# Minibinder interface with a DUF1491 domain-containing protein

The target is a DUF1491 domain-containing protein from a Rhodospirillaceae bacterium.

Target sequence: MSDPRLKSILQIQAAVLASSKKGIPTTVVKRGDPDAGIIFVKVFGGTIGCVIFNQLYDFREDRLYWSKLTGDKPVREAEADKLIEKQMGFDEDIWVLEVEDKLLRNPLDPD

Starting binder sequence: SIDEELERRAIELLEAAFELLEFIKREKARGGISDEEFEELAEIIIKAADKQMDILGEIARRRRQ

In silico complex, binder last:
């Protein structure tokens, strides 16, 4: 019996609920396709800067995984916003979740 | 404040929606509802949860202004 991929909207709703209960401000700033929209997570860590987590497709494993669009280091928020705006221009169906967390955690990837 | 109370209540309703989703998931697993009934009910519950996310988003937007 296969486990179908959880719908994007459910992943978002669960993350918003979990983070809100921990007192971590979390907001959907761009709504995407509720079933399969790729999710981008912008995490603002204050003076540390921002990271962006994005879902990527692993062709060999046939599954989605999390990567850092911002690379090795946090970037300034204005730079993060430009990266997100670029992604929205390429794919109108993406979700963008914004998180304020000094630990720069991705609420959708507990590992 | 009004925004703090709205936020608290929206979170409670979002949590309740997840409890309902878990309930219908269990009912489907034990044969109490069909796959089609589950999908229809889940869609309704997800849409209701979505309204609570709208409230949370508006409150967050107000704080940034």
């Amino acid at each position: 019996m296969s486990d179908p991929r959880l719908k994007s909207i459910l992943q978002i709703q669960a993350a918003v609920l979990a983070s809100s209960k921990k007192g971590i401000p979390t907001t959907v700033v761009k709504r995407g396709d509720p079933d399969a929209g790729i999710i981008f997570v912008k995490v603002f860590g204050g003076t540390i800067g921002c990271v962006i987590f994005n879902q990527l497709y692993d062709f060999r494993e046939d599954r989605l995984y999390w990567s850092k669009l911002t690379g090795d280091k946090p970037v300034r928020e204005a730079e993060a916003d430009k990266l997100i705006e670029k992604q929205m221009g390429f794919d109108e169906d993406i979700w963008v979740l914004e998180v304020e967390d000094k630990l720069l955690r991705n609420p959708l990837d507990p590992d | 404040s009004i925004d703090e109370e709205l936020e608290r209540r929206a979170i409670e309703l979002l949590e309740a929606a997840f409890e309902l989703l878990e309930f219908i998931k269990r009912e489907k697993a034990r044969g109490g509802i069909s796959d089609e009934e589950f999908e229809e009910l889940a869609e309704i519950i997800i849409k209701a949860a979505d309204k609570q996310m709208d409230i949370l988003g508006e409150i967050a937007r107000r704080r940034r202004q």

All structures and outcomes here come from computational prediction, and none is an experimental measurement.

## Binder helix 2 near target Leu10 and Gln13

For the Ile46Glu variant, binding to the target probably deteriorates relative to the reference, which for now is the starting binder. Ile46, on binder helix 2, rests against target Ile9 and Leu10, and its backbone hydrogen bonds to target Gln13. Glutamate keeps these contacts and adds a salt bridge to target Lys7. The ion pair apparently does not repay the cost of putting a charge against hydrophobic side chains.

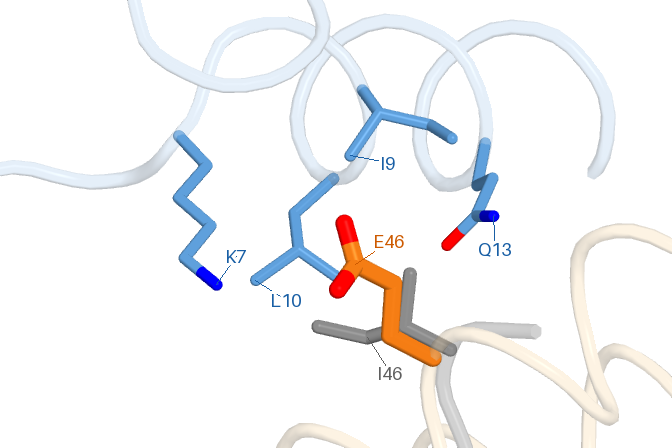
Ile46Glu beside target Lys7, Ile9, Leu10 and Gln13, with the old side chain in gray, the new one in orange and target residues in blue. The close-ups each come from a single predicted structure, whose polar contacts are dashed; the text goes by what most predictions agree on, which may be fewer bonds.

What Ile46Lys does in the prediction is reduce binding sharply. The complex cannot be placed reliably, so there are no new contacts to read. Lysine plausibly pays the same price as glutamate beside target Ile9 and Leu10, while also bringing a like charge toward target Lys7.

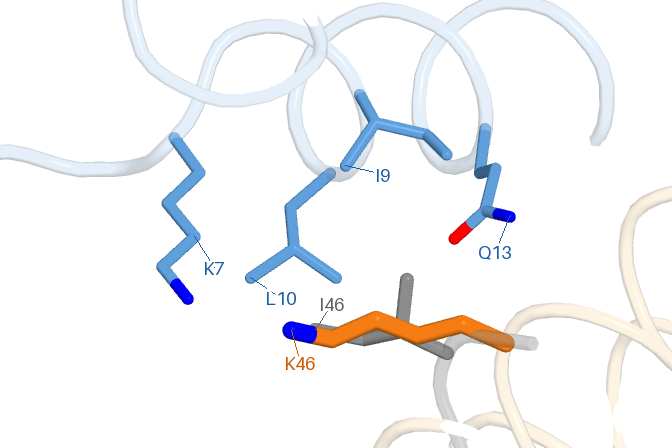
Ile46Lys with target Lys7, Ile9, Leu10 and Gln13.

Ala49His likely makes the binder much looser than the reference. Ala49, about one turn further along helix 2, only grazes target Gln13, and with histidine there the binding mode becomes uncertain. The gap may be too narrow for a ring.

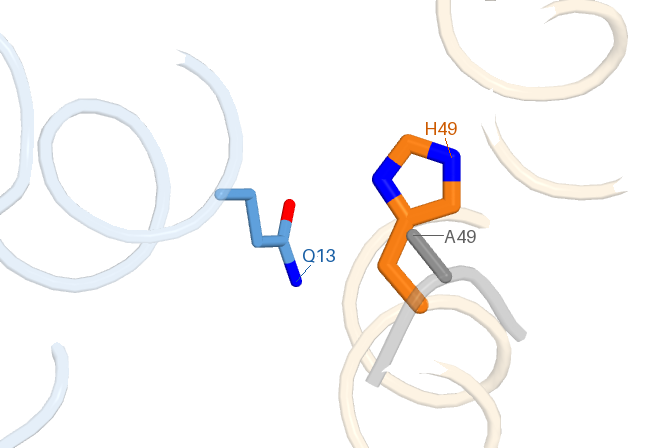
Ala49His near target Gln13, with the variant laid onto the earlier design's pose.

## Both binder helices, from target Gln13 to Ser20

The predicted call on Ile11Tyr is reduced binding. Tyrosine meets target Ser20 from binder helix 1 just as isoleucine does, but on the other helix, binder Met53 loses contact with target Ile12. The larger ring may shift how the binder sits without gaining a new partner.

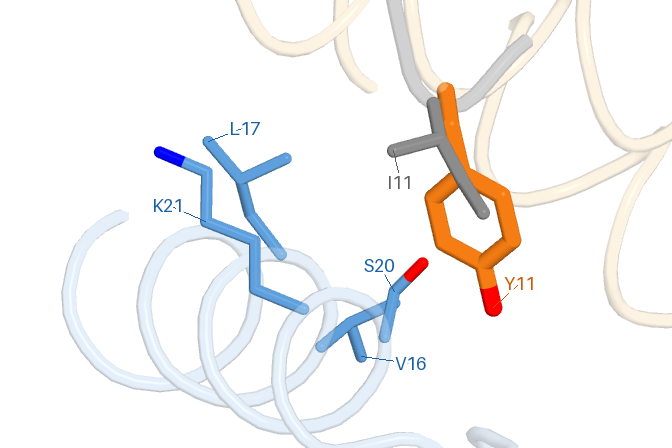
Ile11Tyr with target Val16, Leu17, Ser20 and Lys21.

Binding-wise, the Phe18Val/Glu39Lys/Met53Trp variant is predicted to be severely impaired. In the reference, binder Phe18 covers target Gln13, Ala14 and Leu17, Glu39 lies just within reach of target Lys7, and Met53 sits against target Ile12, Gln13 and Val16. The variant has no dependable docked structure. Lost surface at 18, charge repulsion at 39 and crowding at 53 are all possible causes, and this design cannot separate them.

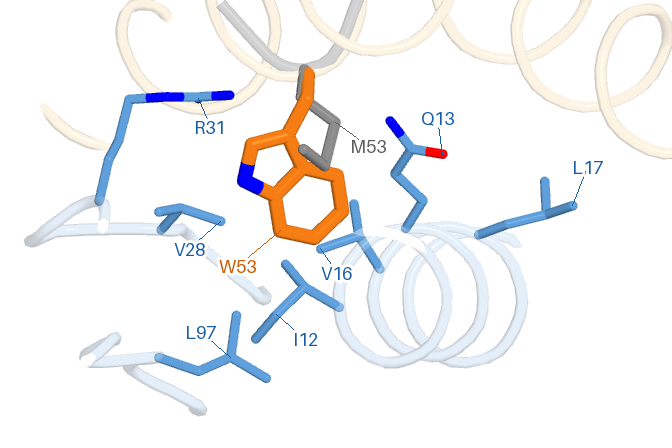
Met53Trp among target Ile12, Gln13, Val16 and Val28, with the variant laid onto the earlier design's pose.

## Binder helix 2, from its C-terminal end to its middle

For the Arg64Lys variant, binding probably persists about unchanged. Arg64, at the end of helix 2, forms a salt bridge with Glu98 on a target strand, and lysine forms it too. Either positive side chain seems to serve, and the reference keeps arginine.

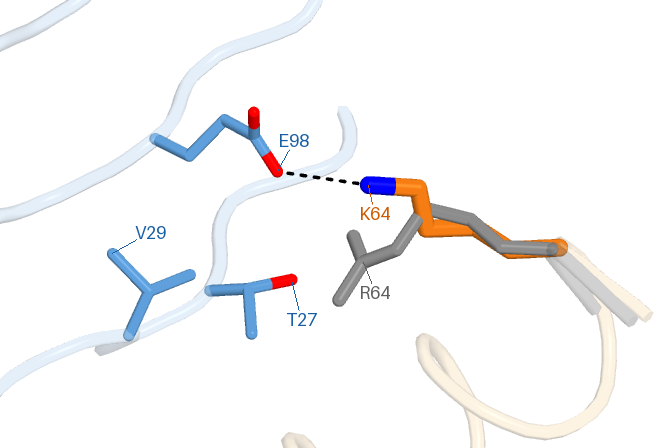
Arg64Lys with target Thr27, Val29 and Glu98.

What Met53Gln is predicted to do is weaken binding greatly. Methionine's contacts with target Ile12, Gln13 and Val16 give way to a complex with no trustworthy arrangement. Glutamine is similar in length but ends in a polar amide, which suggests that this partly buried spot needs a nonpolar group.

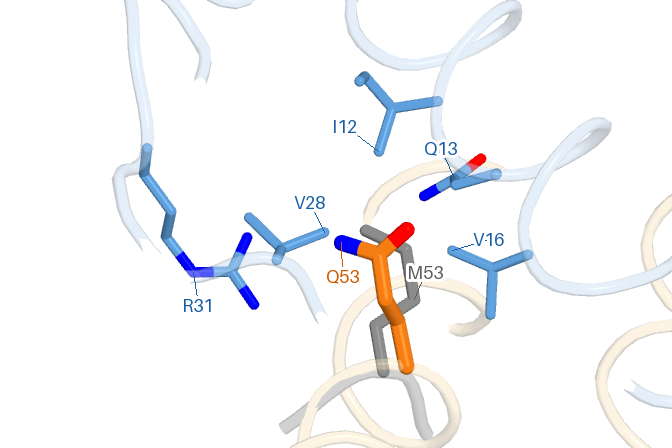
Met53Gln with target Ile12, Gln13, Val16, Val28 and Arg31.

Ala49Gly likely makes the binder tighter, and this design becomes the reference. Glycine, like alanine, only skims target Gln13. Elsewhere, binder Ile11 gains contact with target Lys21, while binder Ala60 loses target Thr27. Glycine usually costs helix stability, but removing the methyl may let the binder settle more comfortably against the target helix, which would fit the result with histidine.

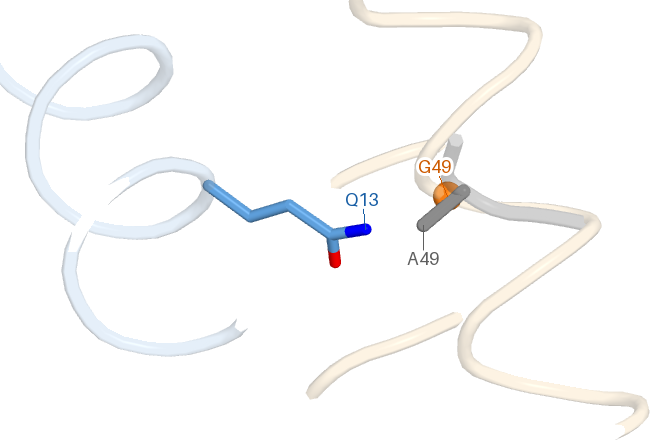
Ala49Gly opposite target Gln13.

On the Gly49 background, the predicted call on Ile46Glu is again reduced binding. Glutamate retains the contacts with target Ile9, Leu10 and Gln13 and pairs with target Lys7. Binder Asp50 now touches target Ile9, and binder Ile11 lets go of target Lys21. As a lone mutation, the salt bridge still seems a poor trade for isoleucine's hydrophobic surface.

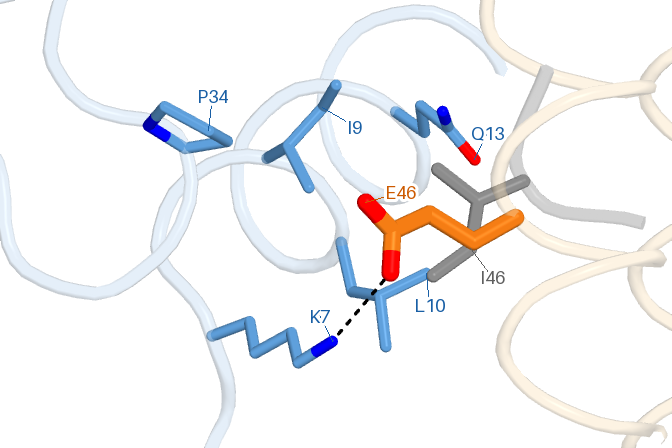
Ile46Glu with target Lys7, Ile9, Leu10, Gln13 and Pro34.

## Around target Leu10, Leu17 and Arg31

Binding-wise, the Phe18Leu variant is predicted to be essentially unchanged, and Phe18 stays. Leucine still reaches target Gln13 and Leu17 but no longer Ala14. Binder Leu14 picks up target Val16 and binder Leu21 closes in on target Leu10, while Ile11 loses target Lys21. These adjustments along helix 1 may offset one another, so an aromatic ring appears optional here.

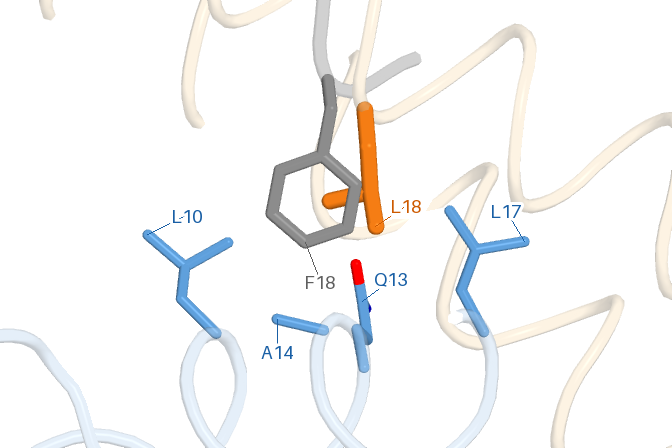
Phe18Leu with target Leu10, Gln13, Ala14 and Leu17.

For the Asp50Arg variant, binding probably stays about the same, and the mutation is not kept. Binder Asp50 forms a salt bridge with Arg31 in a target loop. Arginine replaces that with direct packing against Arg31, despite the like charges. Either the salt bridge contributes little, or contact from the longer side chain makes up for it.

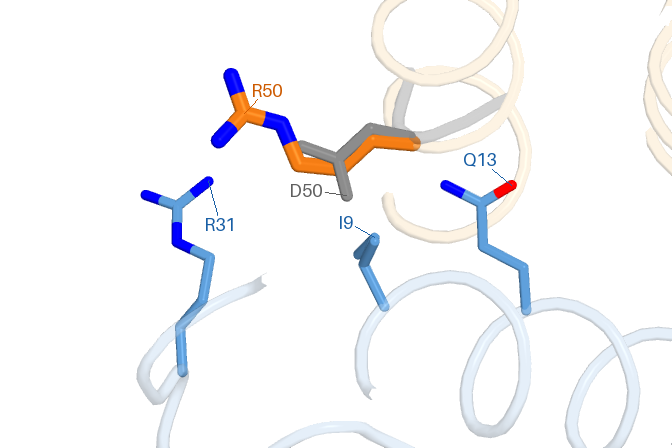
Asp50Arg with target Ile9, Gln13 and Arg31.

What Ile46Tyr does in the prediction is cut binding substantially. Tyrosine keeps target Ile9 and the backbone hydrogen bond to Gln13, but leaves Leu10 and touches Pro34 instead. The ring seems to fit poorly in isoleucine's place, leaving a useful hydrophobic patch less well covered.

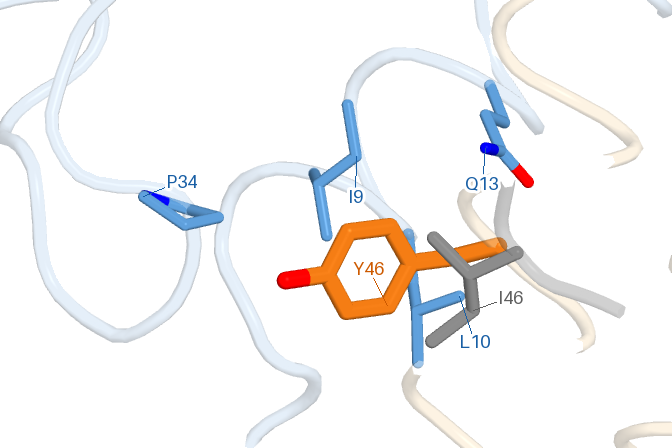
Ile46Tyr with target Ile9, Leu10, Gln13 and Pro34.

Leu21Ala likely makes the binder far looser than the reference. Binder Leu21, on helix 1, has only marginal contact with target Leu10, yet the alanine variant cannot be docked with any certainty. That small contact does not explain so large an effect. Leu21 may also support the packing between the binder's own helices.

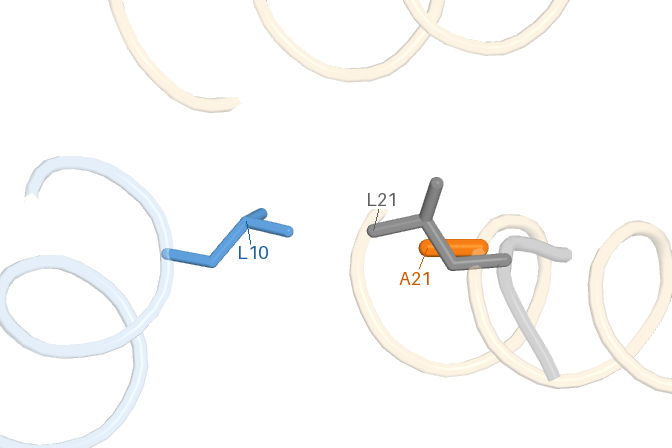
Leu21Ala near target Leu10.

The predicted call on Ile11Leu/Ile46Asp/Met53Arg is greatly reduced binding. In the reference, Ile11 meets target Ser20 and Lys21, Ile46 covers target Ile9 and Leu10, and Met53 contacts target Ile12, Gln13, Val16 and Val28. No reliable complex emerges for the variant. The new charges at 46 and 53 are plausible causes, since both face hydrophobic surface, but no individual mutation can be blamed.

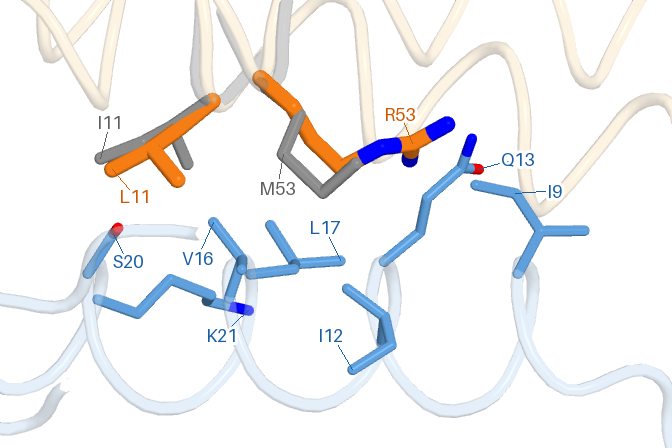
Met53Arg and Ile11Leu along target Ile12, Gln13, Val16, Ser20 and Lys21, with the variant laid onto the earlier design's pose.

## Positions along binder helix 2

Binding-wise, the Gly49Tyr variant is expected to be heavily impaired. Gly49 passes close to target Gln13, and tyrosine leaves the binder without a well-defined placement. Together with the histidine, alanine and glycine results, this points to a spot with almost no room for a side chain.

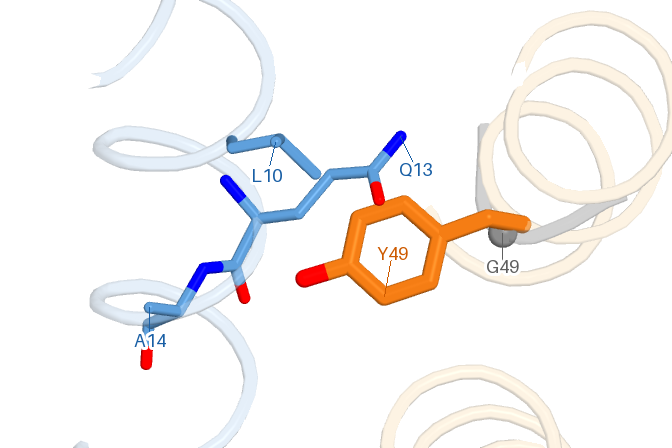
Gly49Tyr near target Leu10, Gln13 and Ala14, with the variant laid onto the earlier design's pose.

For the Ile46Met variant, binding probably weakens. Methionine preserves the contacts with target Ile9 and Leu10 and the backbone hydrogen bond to Gln13. Binder Asp50 gains target Ile9, but binder Arg64 loses a salt bridge that it makes with target Glu100 in the reference. Hydrophobicity alone seems insufficient at 46, where isoleucine's compact, branched shape may fit better than a flexible chain.

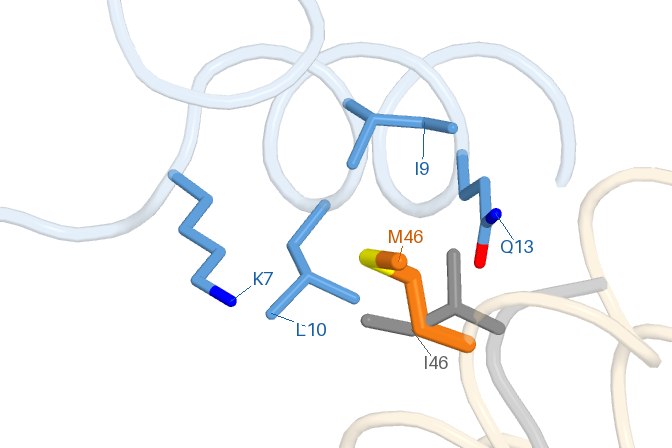
Ile46Met with target Lys7, Ile9, Leu10 and Gln13.

What Ile44Lys is predicted to do is boost binding, and it joins Gly49 in the reference. Neither side chain makes a persistent contact with the target, so the contacts do not explain the gain. Lysine may suit a position away from the interface by favoring the helix or pairing with the binder's own acidic residues.

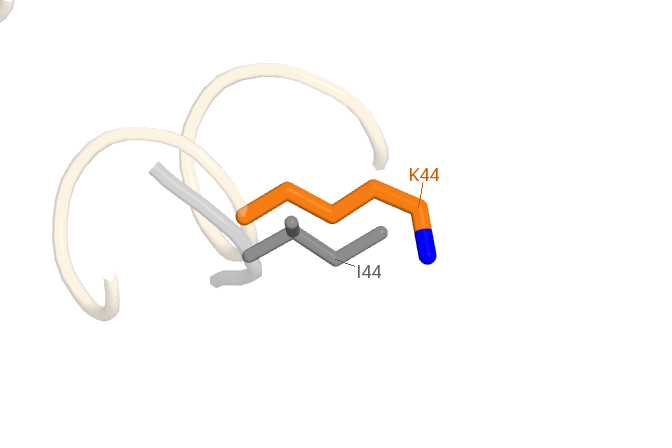
Ile44Lys, with no target residue close enough to be drawn.

Met53Val likely makes the binder tighter than the reference, and it is carried forward. Valine holds on to target Gln13 and Val16 but gives up methionine's reach to Ile12 and Val28. The improvement despite this lost contact suggests that a compact nonpolar group seats more easily here. That reading also fits the poor results with glutamine and with the combinations containing tryptophan or arginine.

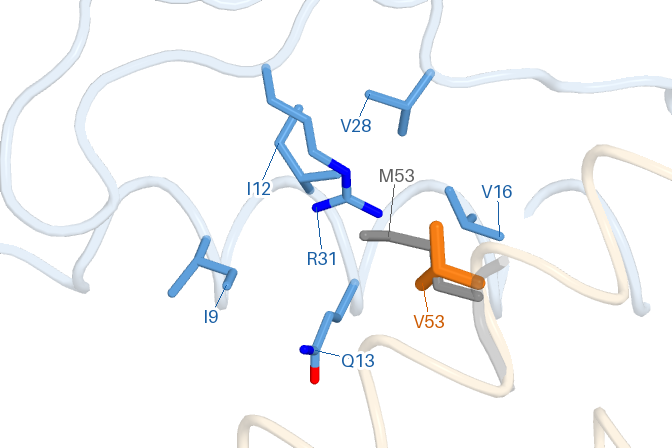
Met53Val with target Ile12, Gln13, Val16 and Val28.

The predicted call on Ile46Glu/Asp50Met/Ala60Val is enhanced binding, and all three mutations are kept. Glu46 retains target Ile9, Leu10 and the backbone hydrogen bond to Gln13, and it both lies against target Lys7 and forms a salt bridge with it. Met50 exchanges aspartate's salt bridge for packing across target Ile9, Gln13, Arg31 and Trp95. Val60 extends alanine's contact with target Pro25 to Thr27, and binder Val53 now reaches target Val28.

The added nonpolar contact is a plausible source of the gain, but no design isolates Met50 or Val60. Since Ile46Glu alone lowers predicted binding on both earlier backgrounds, it may either help in this new setting or be a cost that the other mutations outweigh.

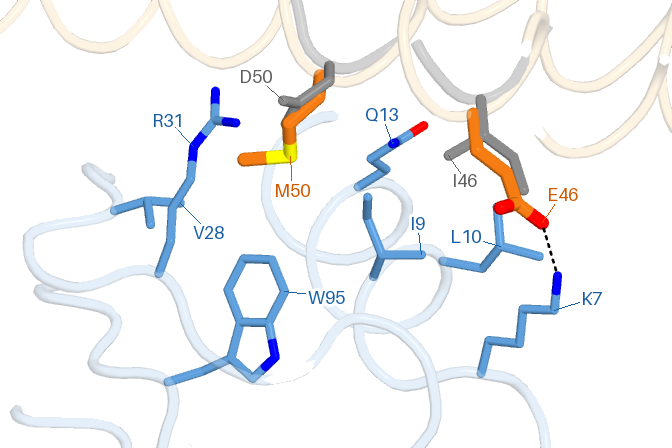
Ile46Glu and Asp50Met with target Lys7, Ile9, Leu10, Gln13, Arg31 and Trp95.

## The assembled interface

The best design overall carries Ile44Lys/Ile46Glu/Ala49Gly/Asp50Met/Met53Val/Ala60Val. It is predicted to bind far better than the starting binder, and its interface is modelled with confidence.

Final binder sequence: SIDEELERRAIELLEAAFELLEFIKREKARGGISDEEFEELAEKIEKAGMKQVDILGEIVRRRRQ

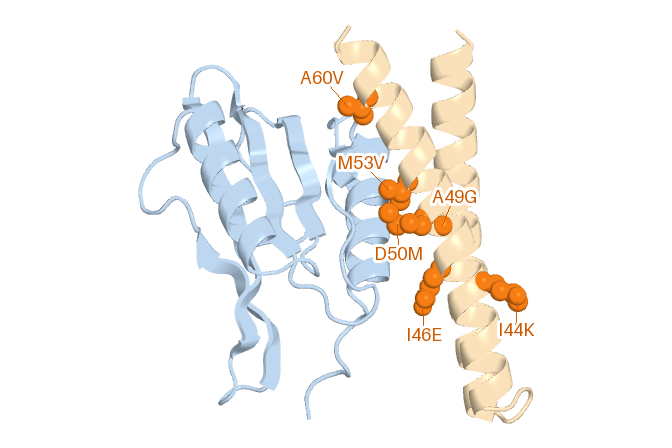
The whole final complex, with the target in pale blue, the binder in pale orange and side chains that differ from the start as orange spheres.

## What the target wants from a binder

The predictions favor a mostly nonpolar face laid along the target helix from Ile9 to Lys21. On binder helix 1, Ile11, Leu14, Phe18 and Leu21 provide it. Position 18 accepts leucine as well as phenylalanine, whereas tyrosine at 11 and alanine at 21 are disfavored.

On binder helix 2, the predictions favor glycine at 49, opposite target Gln13, and a compact hydrophobic residue such as valine at 53, against target Val16. Leu56 continues this face over target Val16 and Ser20. Position 46 needs to cover target Ile9 and Leu10: isoleucine beats every single substitution tried, and glutamate is supported only alongside Met50 and Val60. Those residues extend the packing toward target Trp95 and Pro25/Thr27, respectively. Away from the target, lysine is preferred over isoleucine at 44.

Charge pairs border the modelled interface: binder Glu15 with target Lys21, Glu46 with Lys7, Asp54 with Arg31, and Arg64 with Glu98 and Glu100. The pairs at 15 and 54 are untested, and lysine can stand in at 64. The predictions argue against rings at 49, polar groups at 53, lysine or tyrosine at 46, and assuming that a new salt bridge will pay for lost hydrophobic fit.